Mutating a nanobody against an antibiotic biosynthesis monooxygenase

An isoleucine on a helix, with a nanobody's side chains gathered around it, marks our site on the antibiotic biosynthesis monooxygenase from Geodermatophilaceae. All structures and binding changes here are computed predictions, not measurements.

Target sequence: MFVVTRFRPPDRAALLADGAVLLDALRARPGFLGGEFGTAADDDGLCALLTTWEGVGAYRRALSAAEVKIAGAPVWVHAVDEPGVYLDS

Starting nanobody: QLQLVESGGGLVQAGGSLRLSCTASGSTYNMGWFRQGPGKEREFVAVISWSGGDTYYVDSVKGRFTISRDNAKNTLYLQMNSLKSEDTAVYYCAALVPRNVAKVYWGKGTRVTVSS

Co-folded model of the target and the binder:
């Protein structure tokens, strides 16, 4: 399963820096399989975080970890309100 | 090894204010406050980014608490206004450091008691 979160931050450079910290914190969590943070090729105001996990439980447990909360709260505040969790077909 | 020292806790009447401080022994990245009330698990309160530009608060404290930081002094603050009895807790300073964001450094905590 994978998770896609899109962001429209007021400051792209700040989001990319904070997003890199969040991704590093996520990498240390059990069940993390991979992830990338990127910017949209044709839209300077749009960024995305893609992560892949062993399961929804691993993802939810990672979000509860203190280091992920501290790294992530300044990132998630800029998230577009949309579904982000994708199950395998 | 990073050390965090909180201060400013105490006894205050409901509706009152307190300002908590947390001094770090070295450079930090994101910093935040957590709290643990009697018989409860430690819960997130607020976080501030390294630059100080982005803050986030748990809903129960929005509008009443303000997190800030002074990077020149390596100090984190929590201004708590309009205190309620449910704010009674031990408040913990938490920090990430550069190059090791997989580990949270914790202070020993400072007790806040809000009486009616």
């Amino acid at each position: 399963m994978f998770v896609v979160t899109r962001f429209r931050p007021p400051d792209r450079a700040a989001l990319l820096a904070d997003g890199a910290v969040l991704l590093d914190a996520l990498r240390a969590r059990p069940g993390f399989l991979g992830g990338e943070f990127g910017t949209a090729a044709d839209d300077d105001g749009l960024c995305a975080l893609l992560t892949t996990w062993e399961g929804v439980g691993a993802y939810r447990r990672a979000l509860s970890a203190a280091e992920v909360k501290i790294a992530g709260a300044p990132v998630w505040v800029h998230a577009v309100d949309e579904p982000g969790v994708y199950l395998d077909s | 090894q990073l050390q965090l020292v909180e201060s400013g806790g105490g006894l205050v009447q409901a509706g009152g204010s307190l300002r908590l401080s947390c001094t770090a022994s070295g450079s930090t990245y994101n910093m935040g406050w957590f709290r643990q009330g009697p018989g409860k698990e430690r819960e997130f309160v607020a976080v501030i980014s390294w630059s100080g530009g982005d803050t986030y608060y748990v809903d129960s404290v929005k509008g009443r608490f303000t997190i800030s930081r002074d990077n020149a002094k390596n100090t984190l603050y929590l201004q708590m206004n309009s205190l309620k009895s449910e704010d009674t807790a031990v408040y913990y300073c938490a920090a990430l450091v550069p190059r090791n964001v997989a580990k949270v450094y914790w202070g020993k905590g400072t007790r806040v008691t809000v009486s009616s």

Numbering runs sequentially along each chain and follows no antibody scheme. At the start, the binder's Phe34, Val47, Leu96 and Val104 surround that isoleucine, target Ile70, while binder Asn30 hydrogen-bonds to its backbone. Nearby, the target presents nonpolar Val21, Ala73 and Pro74 and acidic Asp18 and Asp24. Each mutation is made in the binder, on the running best, and judged against it.

Owing to Leu96Phe, the complex is predicted to weaken sharply. Leucine, at the base of the third binding loop (CDR3), rests against target Glu67, Ile70 and Ala71, whereas the mutant cannot be placed reliably. A rigid ring may be too bulky here, and leucine stays.

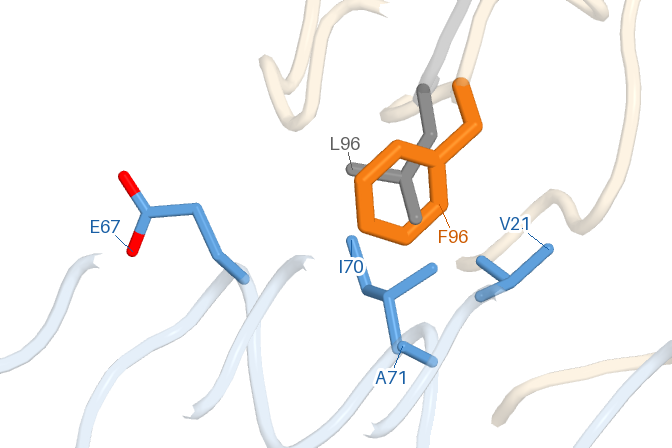
Leu96Phe is shown with the old side chain gray, the new one orange, and target Val21, Glu67, Ile70 and Ala71 blue. Dashes in these pictures mark polar contacts in a single prediction; the description keeps to bonds found in a majority of the models.

Predicted affinity for the Ser49Leu mutant goes down. Serine, in CDR2, touches target Pro74, and with leucine the binding arrangement becomes uncertain. A purely nonpolar group may suit this spot near target Asp18 poorly, and it is dropped.

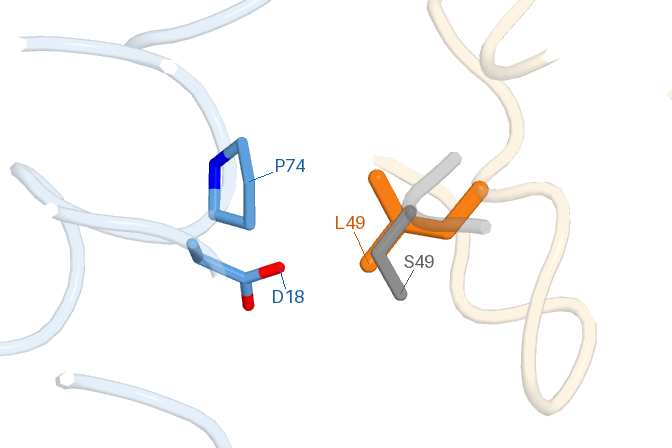
Ser49Leu is shown with target Asp18 and Pro74.

When Asn30Val is applied, contact with the target should weaken. Valine cannot replace this CDR1 side chain's hydrogen bond to the backbone of target Ile70, which may be why no dependable pose emerges. Asparagine stays.

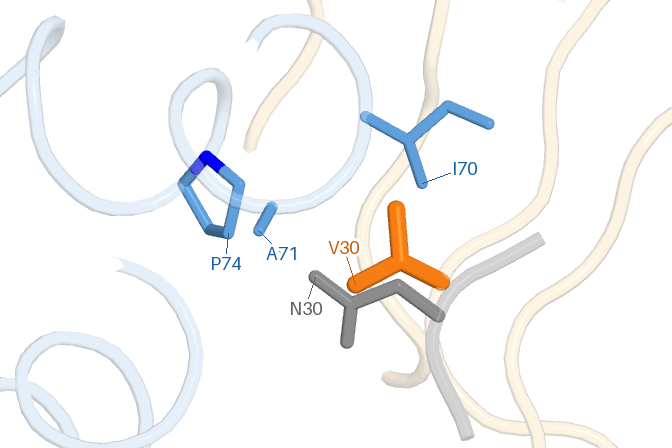
Asn30Val is shown with target Ile70, Ala71 and Pro74.

With Val101Thr, the complex is expected to hold about as before. This CDR3 valine touches target Val21 and Asp24, and the similarly shaped threonine keeps only Val21. The lost contact seems to matter little, and the running best is unchanged.

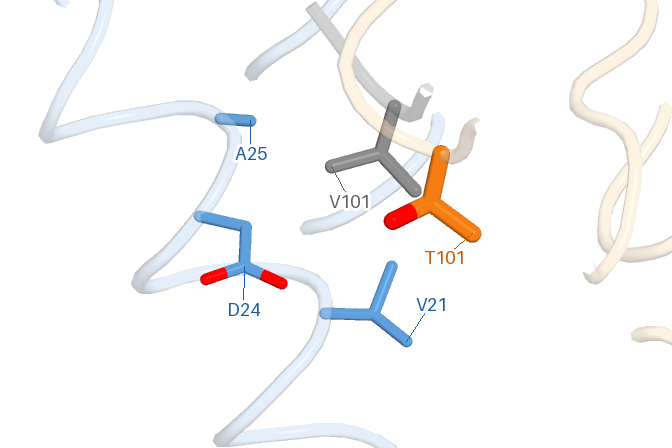
Val101Thr is shown with target Val21, Asp24 and Ala25.

Predicted affinity for the Ala102Tyr mutant stays about the same. Alanine, also in CDR3, grazes target Ala28 and Glu67, while tyrosine lies against Asp24. A new contact need not bring a benefit, and tyrosine is not kept.

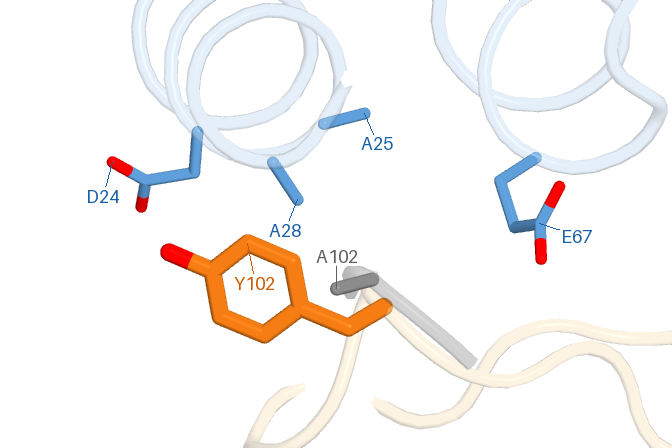
Ala102Tyr is shown with target Asp24, Ala28 and Glu67.

When Tyr29Gly is applied, binding should persist largely unchanged. Removing this CDR1 ring gives up its contact with target Val21, so that contact appears dispensable. The starting design remains the running best.

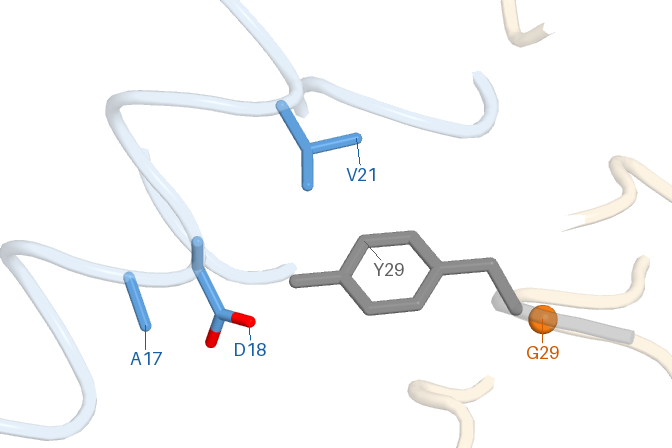
Tyr29Gly is shown with target Asp18 and Val21.

Owing to Asp54Ser, the modelled complex strengthens. The CDR2 aspartate touches target Pro74 and hydrogen-bonds to His78, but sits close to the like-charged Asp18. Serine keeps only the Pro74 contact, and binder Tyr56 now reaches target Val77. Relief of charge repulsion probably outweighs the lost hydrogen bond, and the mutation is carried forward.

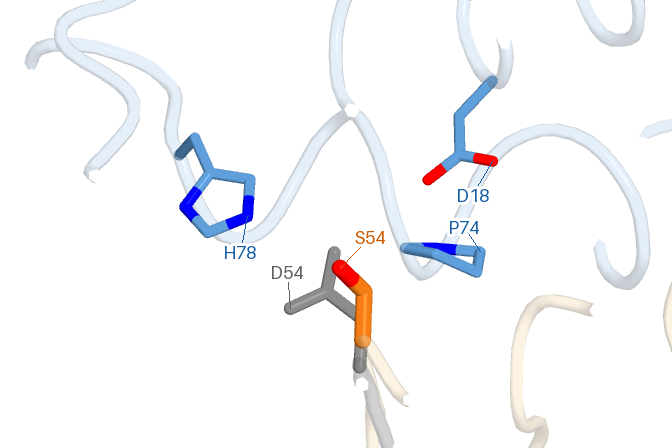
Asp54Ser is shown with target Asp18, Pro74 and His78.

Predicted affinity for the Leu96Asp mutant falls. Aspartate only skims target Val21, Ile70 and Ala71, and binder Asn30, Val47 and Tyr56 each lose some packing. A charge is probably costly on this nonpolar patch beside target Glu67. Leucine, which seems to offer both suitable size and suitable chemistry, stays.

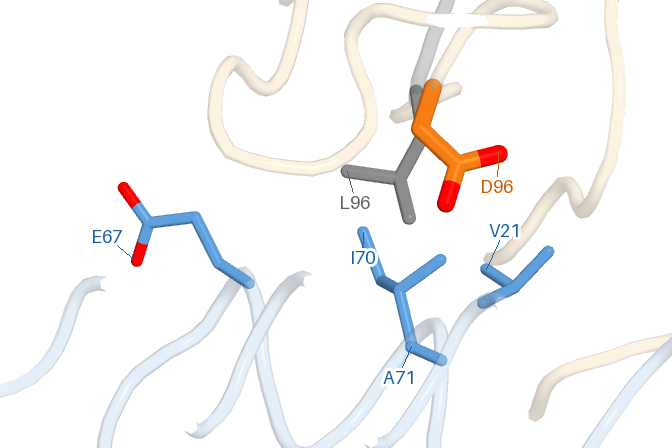
Leu96Asp is shown with target Glu67, Ile70 and Ala71.

When Ser49Arg is applied, contact with the target should strengthen. The position trades its contact with target Pro74 for a salt bridge to Asp18, while binder Tyr56 picks up Pro74 and other packing shifts, with some losses. Since leucine did worse here, charge pairing is a likelier explanation than bulk. Arginine joins the running best.

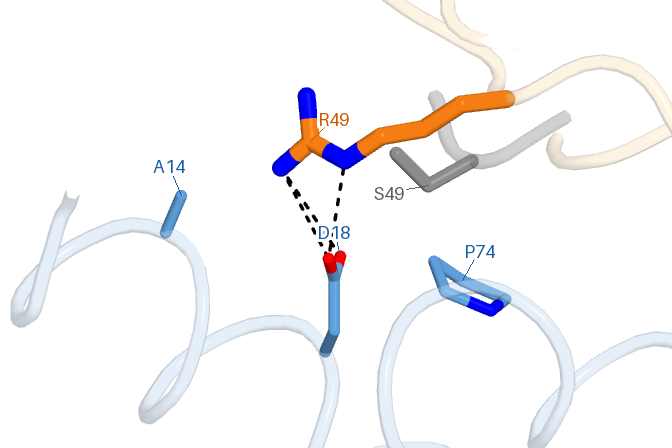
Ser49Arg is shown with target Ala14, Asp18 and Pro74.

Owing to Ala102Val, the complex is predicted to tighten. In the running best, alanine touches target Ala25 and makes a backbone hydrogen bond to Asp24; valine instead nestles against both. A compact branched group may fit this helix surface better than tyrosine did, although the backgrounds differ. Valine is kept.

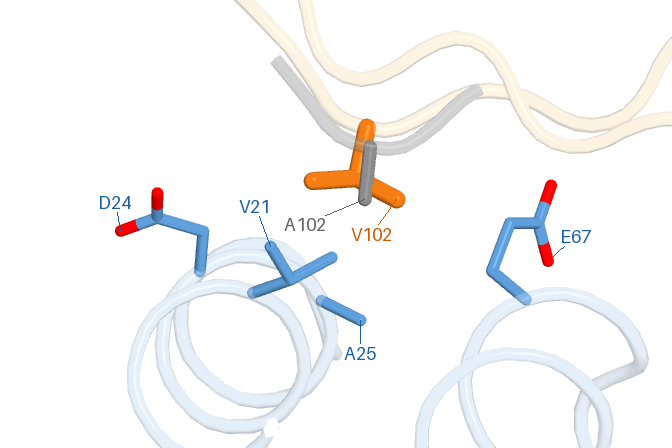
Ala102Val is shown with target Asp24, Ala25 and Glu67.

Predicted affinity for the Ser51Asp mutant holds roughly level. Neither residue at this CDR2 position makes lasting contact with the target. Elsewhere, binder Val102 shifts from target Asp24 and Ala25 to Ala28, and binder Val101 meets target Val21. The mutation is set aside.

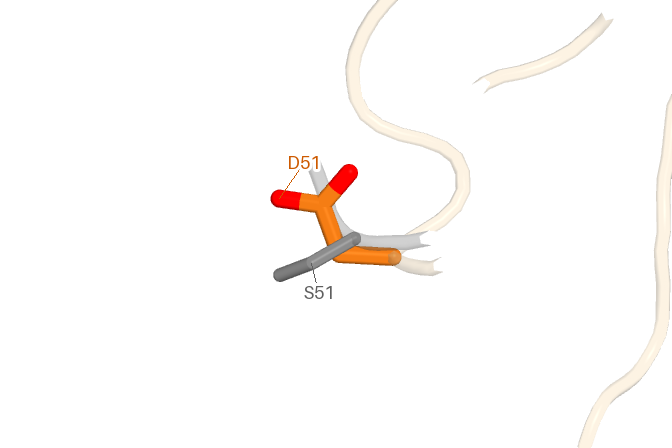
Ser51Asp is shown with no target residue near enough to draw.

When Val101Leu is applied, binding should weaken. Valine by now only brushes target Ala28, whereas leucine reaches Val21, and the neighbouring binder Val102 loses target Ala25. The longer side chain may displace the loop, despite contacts gained elsewhere. Valine stays.

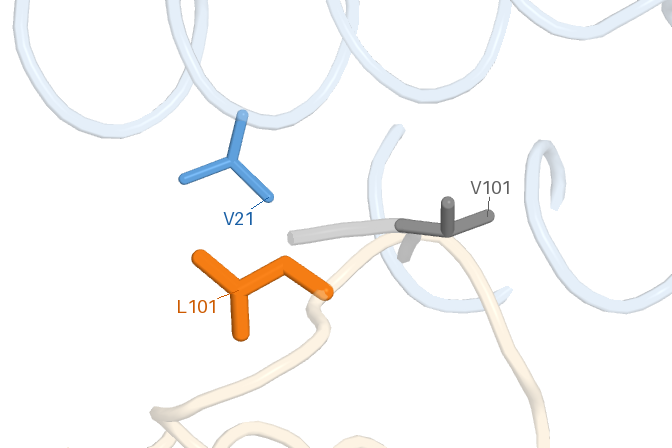
Val101Leu is shown with target Val21, the old binder laid onto the new pose.

Owing to Asn30Gln, the modelled complex weakens greatly. Glutamine retains the amide but loses the hydrogen bond to the backbone of target Ile70, merely grazing that residue, Asp18 and Pro74. Together with the valine result, this suggests that the position needs an amide at just asparagine's reach, and asparagine remains.

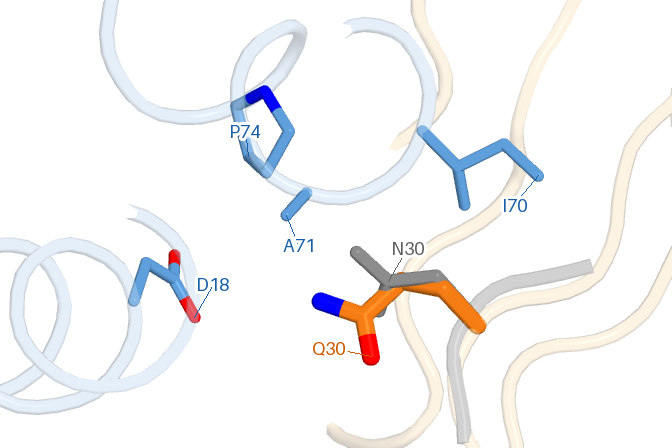
Asn30Gln is shown with target Asp18, Ile70 and Pro74.

Predicted affinity for the Asn100Gly mutant is about the same. This CDR3 position does not engage the target steadily with either residue. Binder Val102 gains a contact with target Glu67 to no evident benefit, and the running best stands.

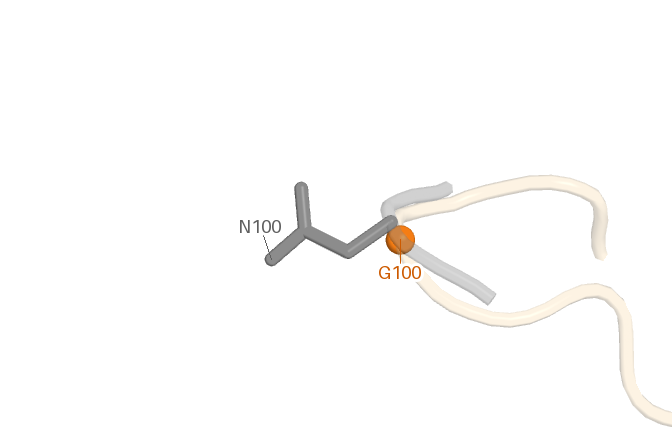
Asn100Gly is shown with no target residue near enough to draw.

When Arg49Ser is applied, contact with the target should weaken markedly. This reversal restores the contact with target Pro74 but removes the Asp18 salt bridge. Binder Tyr56 also lets go of target Pro74 and Val77, and binder Phe34 of target Lys69. Arginine appears to steady the surrounding interface, and it is retained.

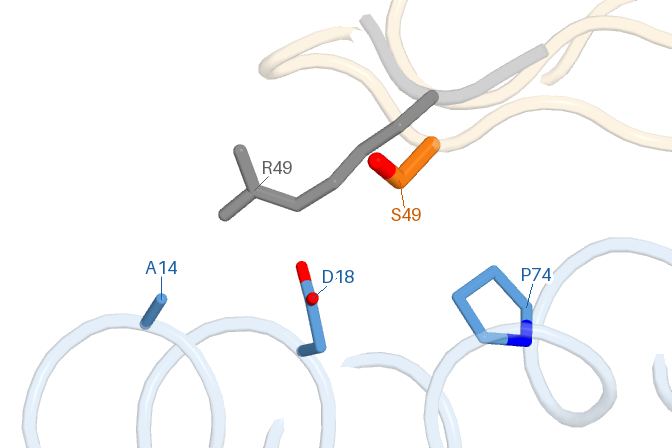
Arg49Ser is shown with target Ala14, Asp18 and Pro74.

Owing to Val47Lys, the complex is expected to weaken severely. Valine, on the strand entering CDR2, lies against target Ile70, and the lysine mutant finds no convincing placement. Burying a long, positive side chain near target Lys69 is a plausible cause. Valine stays.

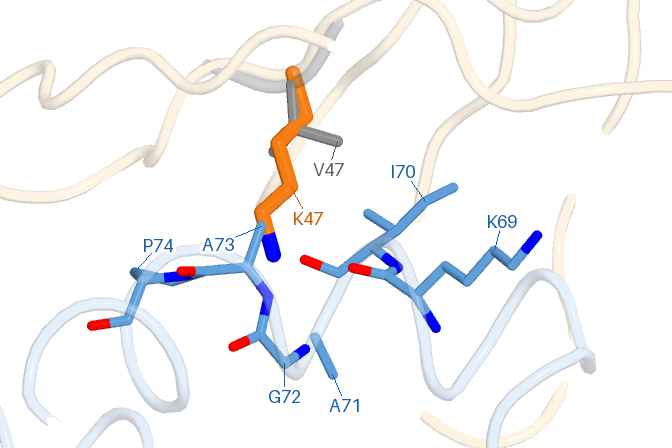
Val47Lys is shown with target Lys69, Ile70 and Ala73, the mutant laid onto the earlier design's pose.

Predicted affinity for the Trp50Val mutant drops. The CDR2 tryptophan has only a glancing contact with target Asp18, valine has no steady one, and binder Arg49 gains target Pro74. These contacts do not explain the loss, and tryptophan is kept.

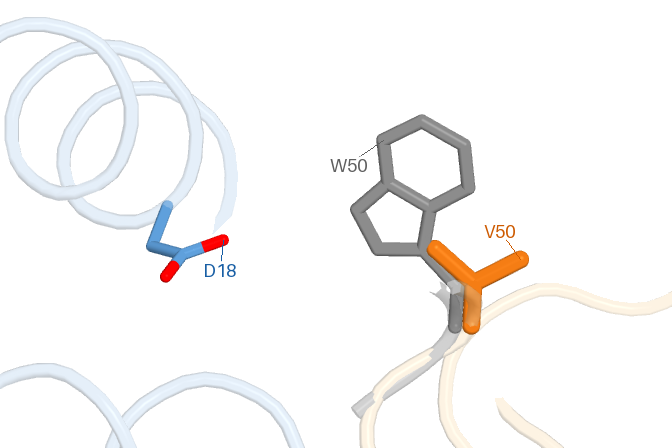
Trp50Val is shown with target Asp18.

When Tyr29Gly, Ser51Asp, Pro98Arg and Val101Gly are applied together, binding should strengthen. In CDR3, Pro98 scarcely reaches target Val21, whereas arginine lies along it and forms a salt bridge with Asp24. Binder Gly29 gives up target Val21, Gly101 loses a faint touch on target Ala28, and Asp51 stays clear. Binder Val104 also loses target Ala66. The salt bridge is an attractive explanation, especially as Tyr29Gly and Ser51Asp were neutral in earlier backgrounds, but no mutant isolates it. All four are carried forward.

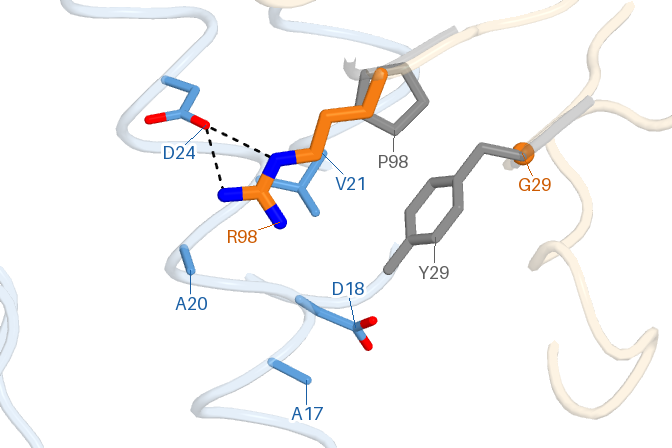
Pro98Arg and Tyr29Gly are shown with target Asp18, Val21 and Asp24.

Owing to Asn30Ile, Val47Phe, Arg49His and Tyr56Met, the complex is predicted to weaken drastically. The original residues supply, in order, the hydrogen bond to target Ile70, packing against Ile70 and Ala73, the Asp18 salt bridge, and cover for Ala73, Pro74 and Val77. The mutant has no trustworthy pose, so the loss cannot be assigned to any one mutation. None is kept.

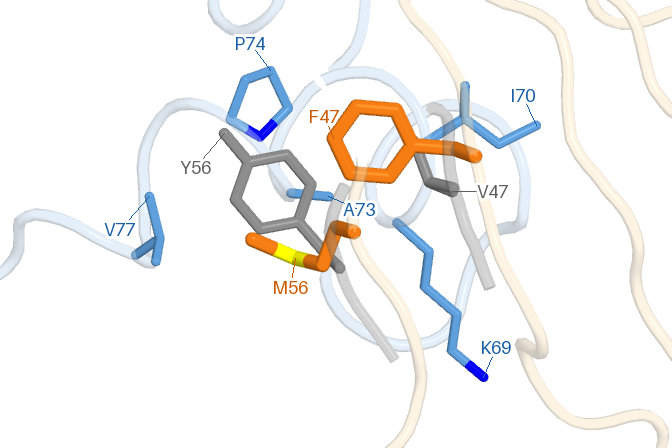
Tyr56Met and Val47Phe are shown with target Ile70, Ala73, Pro74 and Val77.

The best design overall carries Tyr29Gly, Ser49Arg, Ser51Asp, Asp54Ser, Pro98Arg, Val101Gly and Ala102Val. Its interface is modelled with confidence, and its predicted binding is far better than that of the start.

Final nanobody: QLQLVESGGGLVQAGGSLRLSCTASGSTGNMGWFRQGPGKEREFVAVIRWDGGSTYYVDSVKGRFTISRDNAKNTLYLQMNSLKSEDTAVYYCAALVRRNGVKVYWGKGTRVTVSS

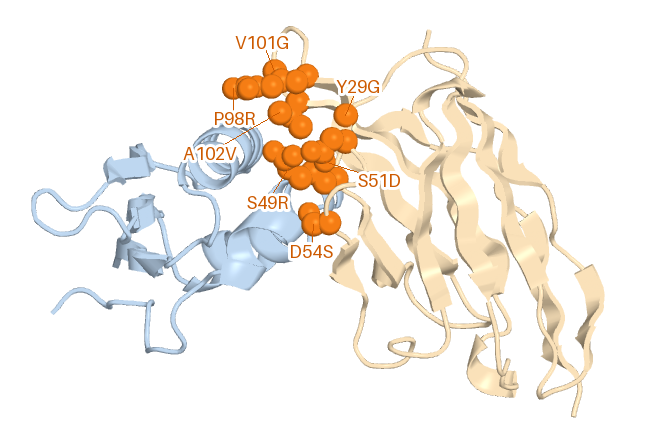
The final complex is shown with the target pale blue, the binder pale orange, and side chains that differ from the start as orange spheres.

Against this target, the predictions favor a close nonpolar fit around Ile70 and its neighbours. Binder Val47 and Leu96 supply moderately sized aliphatic groups, and Asn30 adds a short amide that reaches the target backbone. Binder Phe34, Tyr56, Val104 and Trp106 complete the packing, though none is tested alone. Along the target's acidic helix, the predictions favor binder Arg49 opposite Asp18, a neutral serine at 54 and a compact valine at 102. Binder Arg98 opposite target Asp24 fits that pattern, but is supported only as part of a group.

The changes to avoid, by the same predictions, are a negative charge close to target Asp18, a charge at binder position 47 or 96, an aromatic ring at 96, leucine at 101, and replacement of binder Asn30, Arg49 or Trp50.